Researcher: The surface this minibinder covers is a patch of loops, strands and short helical turns on the beta subunit of a C-deglycosylation enzyme from Actinomycetaceae.

The target's sequence is: MPTKFMKLGFDEQVLRRLANDSDSYVLDVGLNYYRGTPISAVERMELSIDGERVDDDRILVEINGKFLRLKQVPLAFTEYWGVKTPIRLHVTGEPLAAGPHDVDFVCEARVVYMQFAPGVYGMFDASASATLTVAENSEN

The 76-residue starting binder is: ESLKELIKEIKESSDPNLDKIIKFLEFLLEKGKDIDIEKAFKEFKKEYPEATLDIKELKNHVEYLLNKKEKEKENQ

Predicted complex (target, then binder):
């Protein structure tokens, strides 16, 4: 039985915006599911740009105006990721060159209301891949 | 550098309530099954009465994370 239960929507609706912000860049990510989820239900979240994995320590997750290191996401059980409310990944290090970039976003989460056994849940796949363009003038 | 300054600024603007909850959870996970979660919660609320945290949700979440850690060790 597949561990990735439902992948809804189109990748462009999940990966919405890639833009530079000073010496960093940001990626706006929608939840590809039919309902919201506690963000702590995310079991795997990974980002690759142009085929290179972004180190987890470079990623800050902005949710509901709050900031989490990627490894803190499992602890934030009070924070809800709504279907209409994208999160924003802030990637520290270097900004991206203007122009197109291949973005691969891996996101797998528990279906919190679907428990098969103690600690064993259904999973949904919120992953997406897209080519997103960083603007020449850093607008958007 | 400007990137490190941005990270510092973002963390300093973080929700203090969420930060306390996360630090408490990290403490509980470090102690594992050696700690009475209900007793620890009572002392946590005494120190941080402003924290909005439900004991039943806390216990369920801590138990899930601890069992996940043990499961990962068995599969390694």
């Amino acid at each position: 039985m597949p561990t990735k239960f439902m992948k809804l929507g189109f990748d462009e609706q999940v990966l919405r915006r890639l833009a530079n912000d000073s010496d960093s860049y940001v990626l706006d990510v929608g939840l590809n599911y039919y309902r919201g989820t506690p963000i702590s239900a995310v079991e795997r979240m990974e980002l690759s740009i142009d085929g290179e994995r972004v180190d987890d320590d470079r990623i800050l997750v902005e949710i509901n105006g709050k900031f989490l290191r990627l490894k803190q996401v499992p602890l934030a059980f009070t924070e809800y990721w709504g279907v209409k409310t994208p999160i924003r990944l802030h990637v520290t290090g270097e900004p991206l060159a203007a122009g197109p970039h291949d973005v691969d976003f891996v996101c797998e989460a528990r279906v919190v209301y679907m428990q098969f056994a103690p600690g064993v849940y259904g999973m949904f796949d919120a992953s997406a891949s897209a080519t997103l363009t960083v603007a020449e003038n850093s607008e958007n | 550098e400007s990137l490190k300054e941005l990270i510092k600024e973002i963390k300093e603007s973080s929700d203090p309530n969420l930060d306390k909850i996360i630090k408490f959870l990290e403490f509980l996970l470090e102690k594992g099954k050696d700690i009475d979660i209900e007793k620890a919660f009572k002392e946590f609320k005494k120190e941080y009465p402003e924290a909005t945290l439900d004991i039943k949700e806390l216990k369920n979440h801590v138990e899930y994370l601890l069992n996940k850690k043990e499961k990962e060790k068995e599969n390694q």

Modeller: All structures and binding outcomes here are computed predictions, not measurements. Every replacement is in the binder, and each design builds on the best design so far.

Researcher: How does Leu25→Phe with Leu53→Val look for binding?

Modeller: Poor; predicted binding deteriorates. Leu25 in helix 2 and Leu53 in a loop both touch target Phe77, with Leu25 also reaching target Leu75. The variant has no reliable placement, perhaps because resizing both side chains spoils their fit.

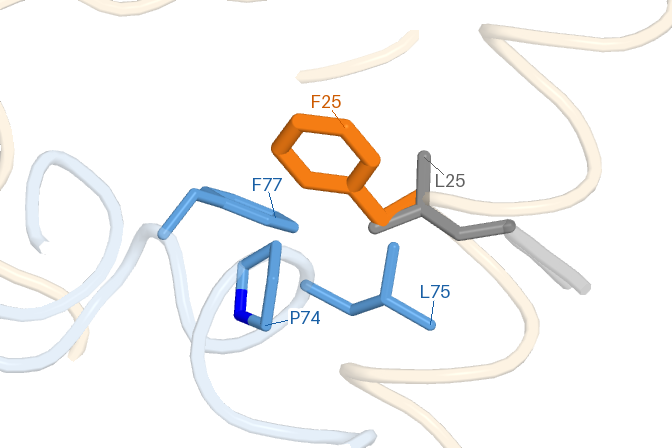
Leu25→Phe, with the old side chain gray, the new one orange, and target Pro74, Leu75 and Phe77 blue. Here and below, any dashes link polar atoms that lie close in one sampled model; the text counts only contacts that most of the models share.

Researcher: What's the verdict on Ile22→Phe with His61→Asn?

Modeller: Favorable: stronger predicted binding, so both carry forward. In helix 2, Phe22 keeps isoleucine's contacts with target Gln72 and Leu75 and adds Leu68 and Ala76. In helix 4, Asn61 stays against target Phe77 but loses histidine's hydrogen bond to the target's Pro74 backbone. The ring's wider coverage may outweigh that loss, though neither replacement appears alone.

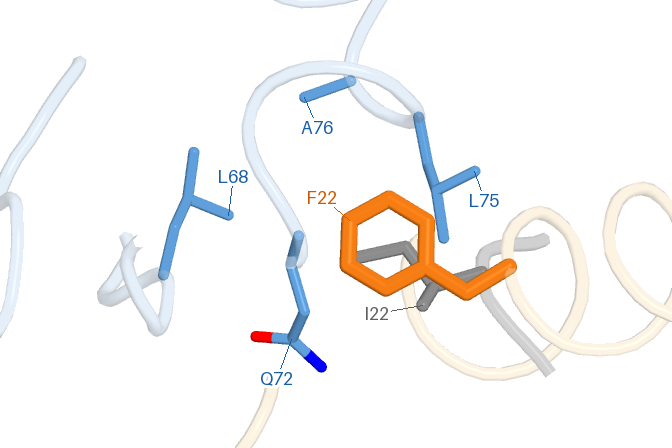
Ile22→Phe beside target Leu68, Gln72, Leu75 and Ala76.

Researcher: Weaker or stronger with Asp15→Glu and Asn61→Gln?

Modeller: Much weaker, as modelled. Asp15 in helix 2 lies against target Lys66, and Asn61 against target Phe77. Each keeps its chemistry but grows by a carbon, and no convincing complex forms, suggesting that length matters at one site or both.

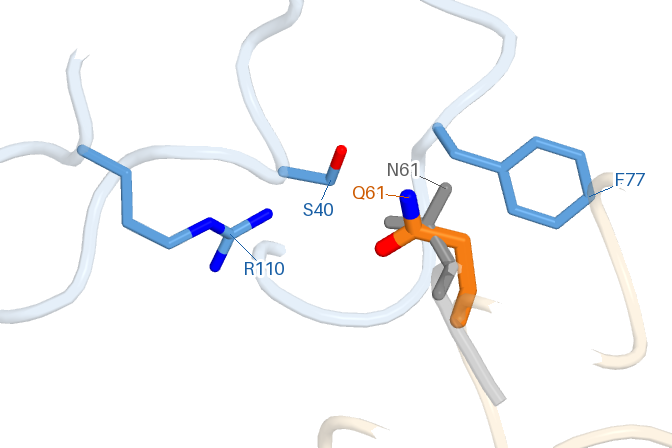
Asn61→Gln near target Ser40, Phe77 and Arg110.

Researcher: Which binds more tightly, Asp15→Glu with Asn61→Glu, or the best design so far?

Modeller: The best design so far, by a wide predicted margin. The variant's position is uncertain. A charge beside target Phe77 could be costly, but the binder's Glu15 is common to both setbacks and may contribute.

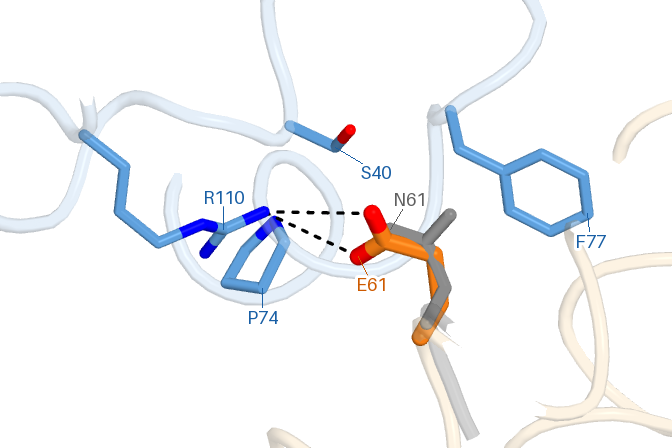
Asn61→Glu near target Ser40, Pro74, Phe77 and Arg110.

Researcher: How about Phe22→Ile with Glu26→Phe?

Modeller: Very poor; computed binding falls sharply, with no dependable pose. Reverting position 22 removes the ring that reaches target Leu68 and Ala76. A ring one turn along, where Glu26 touches target Leu75, apparently cannot substitute.

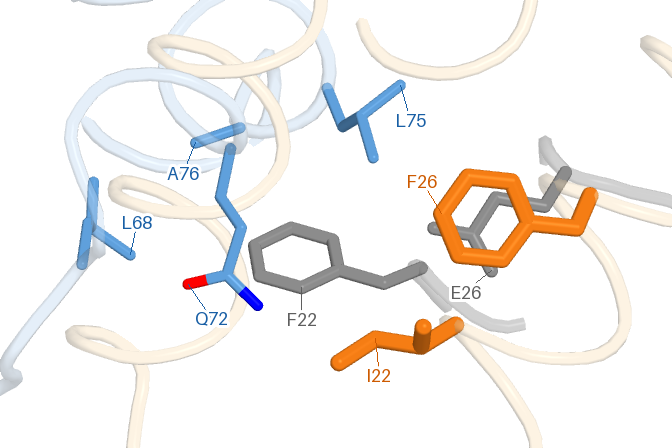
Phe22→Ile and Glu26→Phe overlaid on the earlier pose, with target Leu68, Gln72, Leu75 and Ala76.

Researcher: Your verdict on Leu53→Ile with Asn61→Lys?

Modeller: Unfavorable: far weaker predicted binding. Both original residues rest on target Phe77, and the variant finds no clear placement. A long, charged lysine may suit that aromatic surface badly, although altered branching at 53 could also matter.

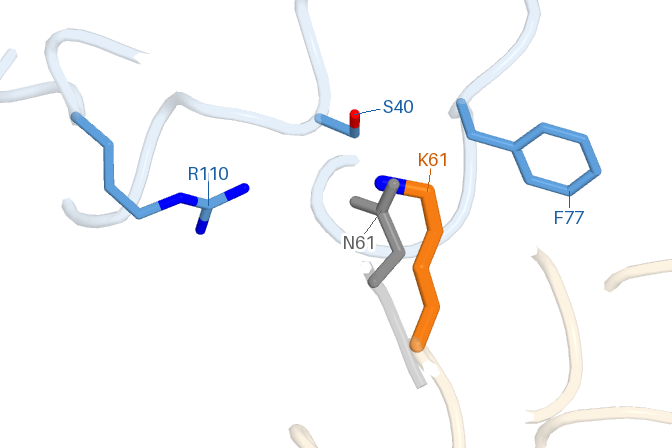
Asn61→Lys near target Ser40, Phe77 and Arg110.

Researcher: Is the binder weaker or stronger with Thr52→His and Tyr64→Lys?

Modeller: Much weaker in the prediction, with no settled pose. Loop residue Thr52 only grazes target Thr78, whereas Tyr64 in helix 4 hydrogen-bonds to target Glu43 and lies against Arg110, Gly119 and Tyr121. Losing that ring and bringing positive charge near the arginine seems the likelier cause.

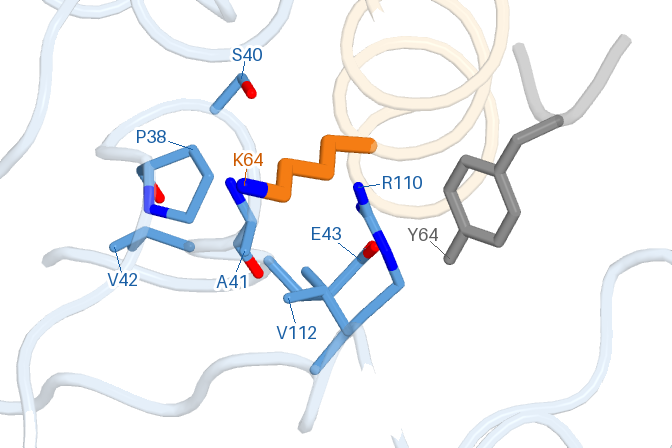
Tyr64→Lys overlaid on the earlier pose, with target residues including Glu43, Arg110 and Val112.

Researcher: Compare Asp15→Ser plus Leu25→Val with the best design so far. Which binds more tightly?

Modeller: The variant is predicted to, so both replacements stay. Ser15 gives up aspartate's contact with target Lys66, and Val25 keeps target Phe77 while losing Leu75. Smaller side chains may let helix 2 settle more comfortably, but the contacts don't explain the gain.

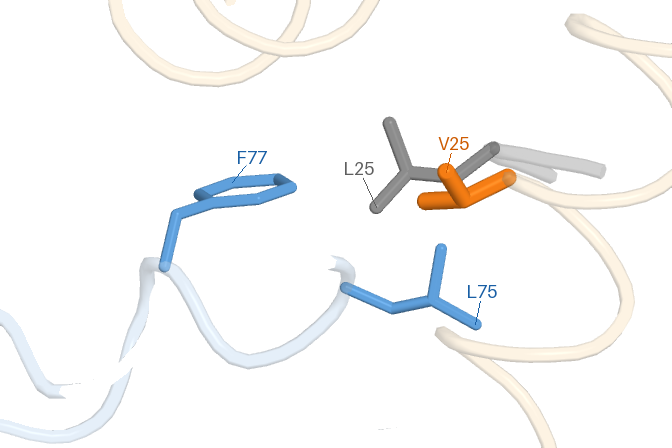
Leu25→Val beside target Leu75 and Phe77.

Researcher: How does Leu6→Tyr with Ile21→Lys look?

Modeller: Poor; modelled binding weakens. Position 6, in helix 1, makes no lasting target contact either way. Ile21 in helix 2 has none either, and lysine merely brushes target Thr78. The cost might lie in the binder's own packing.

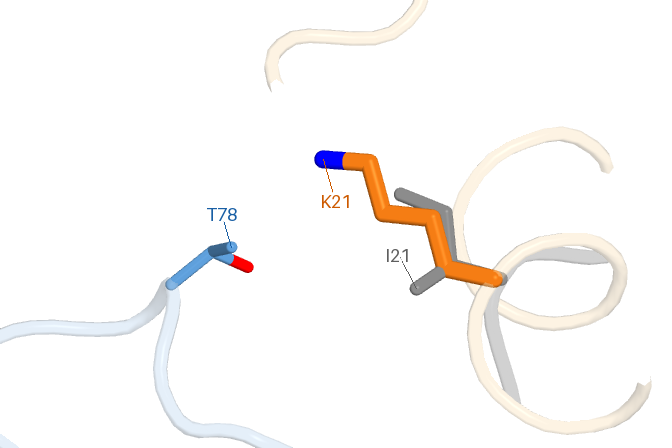
Ile21→Lys near target Thr78.

Researcher: What's the verdict on Ile10→Tyr with Asn67→Lys?

Modeller: Unfavorable: weaker predicted binding. Tyr10 in helix 1 reaches target Gly65 and Phe67, where isoleucine has no steady contact. Lys67 in helix 4 rests on target Pro118, which asparagine only skims. These added contacts leave the decline unexplained.

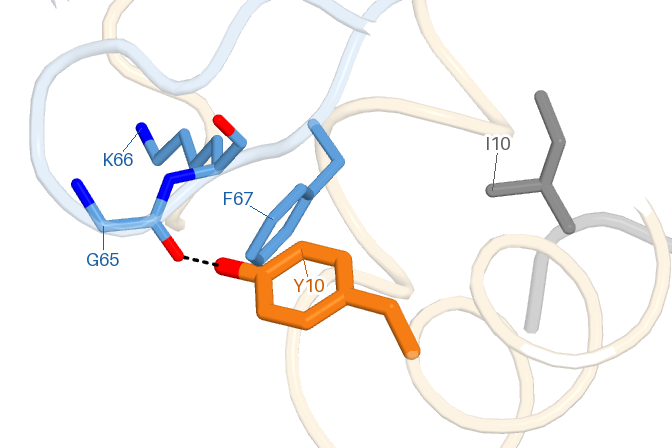
Ile10→Tyr with target Gly65, Lys66 and Phe67, the old binder overlaid on the new pose.

Researcher: Weaker or stronger with Leu53→Phe and Leu66→Ile?

Modeller: Neither; predicted binding is about the same, and the pair isn't kept. Phe53 retains target Phe77 and adds Thr78, so the loop seems to have room for a ring. Position 66 in helix 4 stays off the interface.

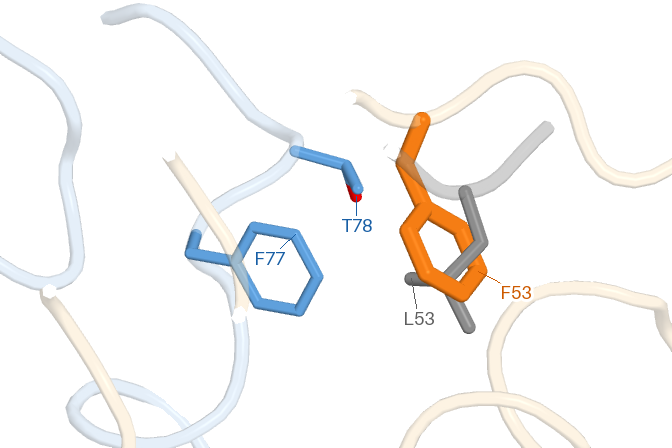
Leu53→Phe beside target Phe77 and Thr78.

Researcher: Which binds more tightly, Leu18→Lys with Leu58→Ile, or the best design so far?

Modeller: The best design so far is expected to, by a long way. Leu18 in helix 2 lies against target Lys66 and Leu68, and Leu58 in helix 4 against target Phe77. The variant has no trustworthy placement, possibly because it trades a hydrophobic contact for neighboring positive charges.

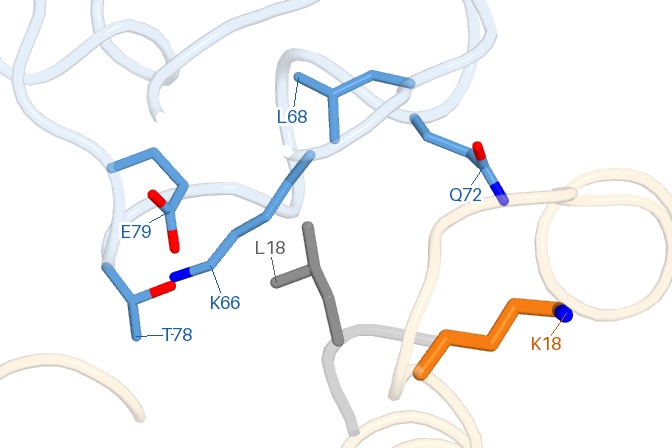
Leu18→Lys overlaid on the earlier pose, with target residues including Lys66, Leu68 and Glu79.

Researcher: How does Leu53→Phe with Lys71→Gln look?

Modeller: Unremarkable, with predicted binding essentially unchanged, so neither carries forward. Phe53 again adds target Thr78, while Gln71 in helix 4 drops lysine's faint contact with target Pro118, Gly119 and Val120. That edge appears to contribute little.

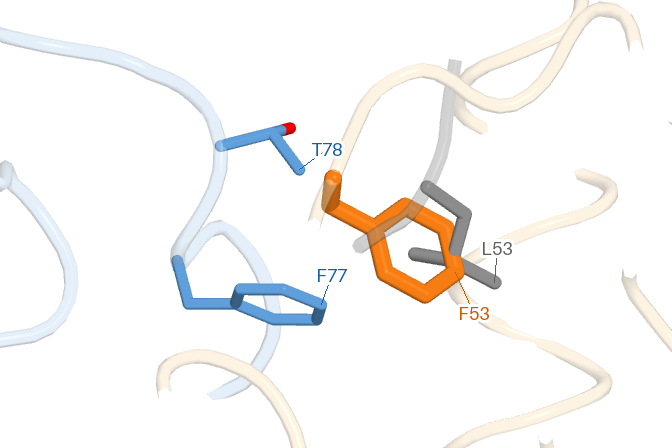
Leu53→Phe next to target Phe77 and Thr78.

Researcher: What's the verdict on Val25→Leu with Asn61→Lys?

Modeller: Unfavorable: far weaker computed binding, with no well-defined complex. Both original residues touch target Phe77. Earlier designs accommodate Leu25, while both Lys61 variants fare badly, making lysine the likelier culprit.

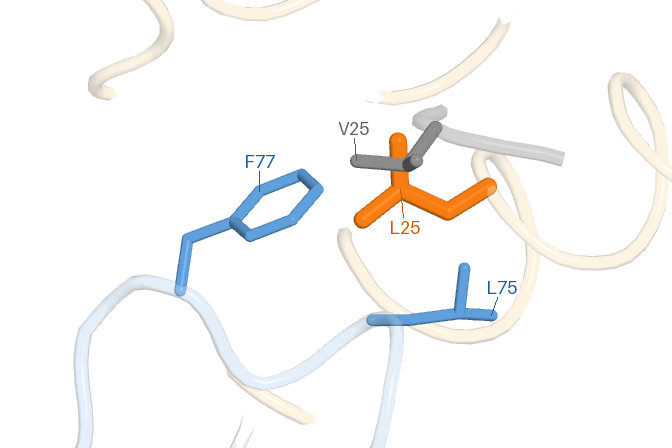
Val25→Leu beside target Leu75 and Phe77.

Researcher: Weaker or stronger with Leu18→Lys and Leu53→Pro?

Modeller: Much weaker, as predicted, and the pose is uncertain. Lys18 again puts charge where leucine meets target Lys66 and Leu68, and proline may bend the binder's loop away from target Phe77. Either could be responsible.

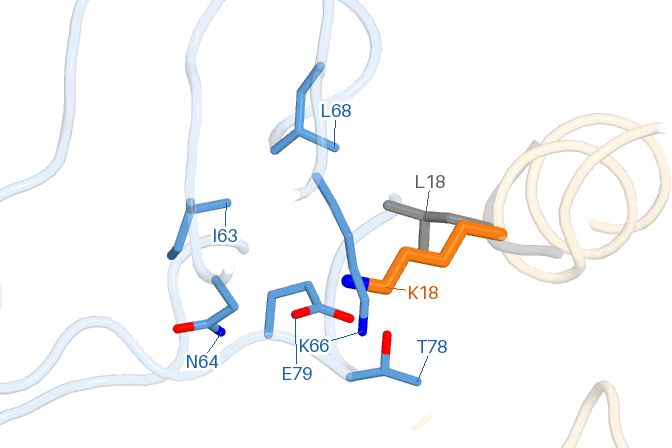
Leu18→Lys overlaid on the earlier pose, near target residues including Lys66, Leu68 and Glu79.

Researcher: Compare Phe22→Tyr plus Tyr64→Asn with the best design so far. Which binds more tightly?

Modeller: The best design so far; the variant's modelled binding is far weaker, with no secure placement. Tyr22 brings a hydroxyl to the largely nonpolar patch around target Leu68 and Leu75. Asn64 is probably too short to span target Glu43, Arg110 and Tyr121 as tyrosine does.

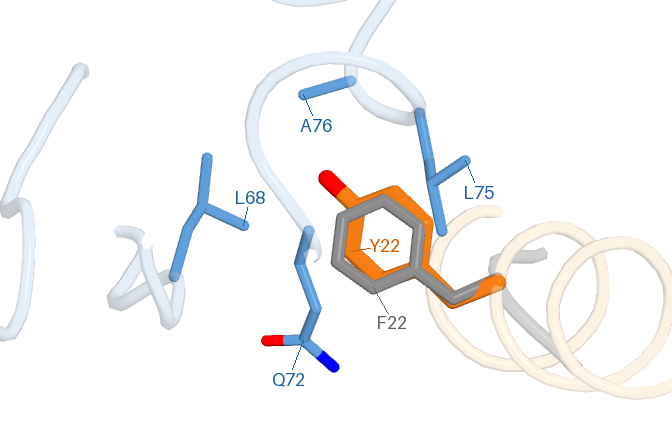
Phe22→Tyr beside target Leu68, Gln72, Leu75 and Ala76.

Researcher: How does Leu58→Phe with Asn67→Lys look?

Modeller: Promising: predicted binding improves, and both carry forward. Phe58 keeps the contact with target Phe77, while Lys67 leaves the interface. The binder shifts: Ile10 gains target Phe67, Ile21 gains target Phe77 and Thr78, and Tyr64 loses its hydrogen bond to target Glu43. Ring-to-ring packing may drive the gain, though Phe58 never appears alone.

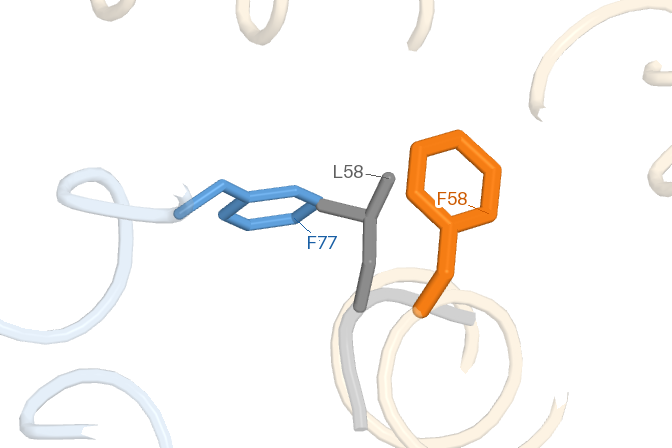
Leu58→Phe beside target Phe77, the old binder overlaid on the new pose.

Researcher: Your verdict on Ser2→Gln with Asp54→Leu?

Modeller: Unfavorable: far weaker predicted binding, without a reliable pose. Ser2 in helix 1 only brushes target Asp23, but loop residue Asp54 hydrogen-bonds to target Tyr113. Leucine's side chain cannot make that bond, which seems the greater loss.

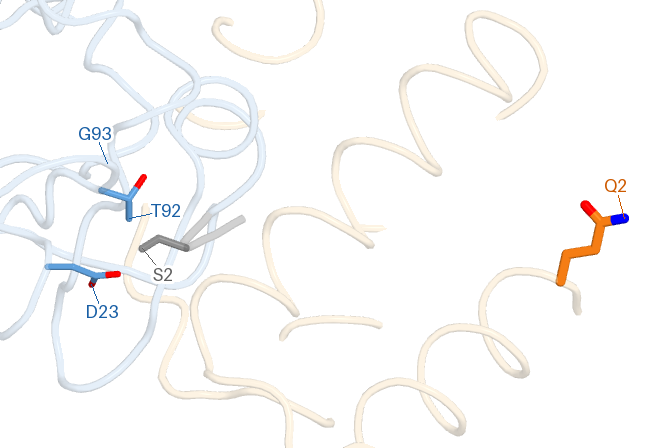
Ser2→Gln overlaid on the earlier pose, with target Asp23, Thr92 and Gly93.

Researcher: Weaker or stronger with Ile21→Asp and Glu57→Pro?

Modeller: Much weaker in the prediction. Asp21 swaps packing against target Phe77 and Thr78 for a hydrogen bond to the Phe77 backbone. Pro57 keeps target Val112 and trades Pro38 for Tyr113, while binder Tyr64 and Leu65 lose target Pro74. Burying a charge and distorting helix 4 are both plausible costs.

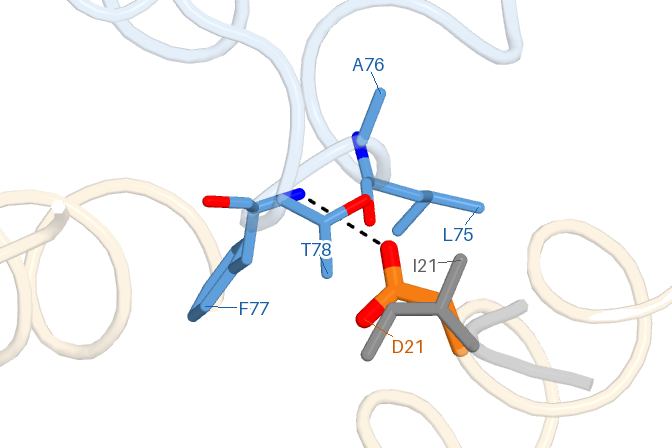
Ile21→Asp beside target Leu75, Ala76, Phe77 and Thr78.

Researcher: Which design is best overall?

Modeller: The one combining Asp15→Ser, Ile22→Phe, Leu25→Val, Leu58→Phe, His61→Asn and Asn67→Lys. It is predicted to bind far better than the start, with a confidently modelled interface.

Its sequence is: ESLKELIKEIKESSSPNLDKIFKFVEFLLEKGKDIDIEKAFKEFKKEYPEATLDIKEFKNNVEYLLKKKEKEKENQ

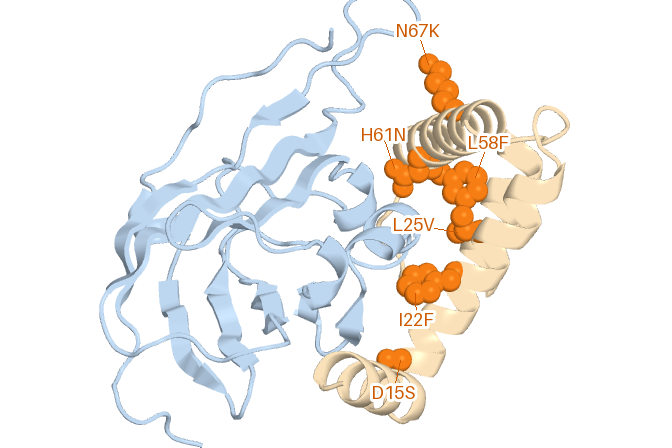
The final complex, target pale blue and binder pale orange, with side chains that differ from the start as orange spheres.

Researcher: What does this target want from a binder?

Modeller: The predictions favor surrounding target Phe77 with hydrophobic side chains, including binder Ile21, Val25, Leu53, Phe58 and Leu65. Beside them, Leu18 covers target Lys66 and Leu68, and Phe22 spans target Leu68, Leu75 and Ala76. They also favor short polar residues at the rim: Asn61 hydrogen-bonds to target Ser40 and Arg110, and Asp54 to target Tyr113. Tyr64 supplies a ring against target Glu43, Pro74 and Arg110.

Because replacements come in pairs, individual blame is tentative. Still, the predictions argue against charge at binder positions 18 and 21, long or charged side chains at 61, proline at 53 or 57, and losing Asp54 or the rings at 22 and 64.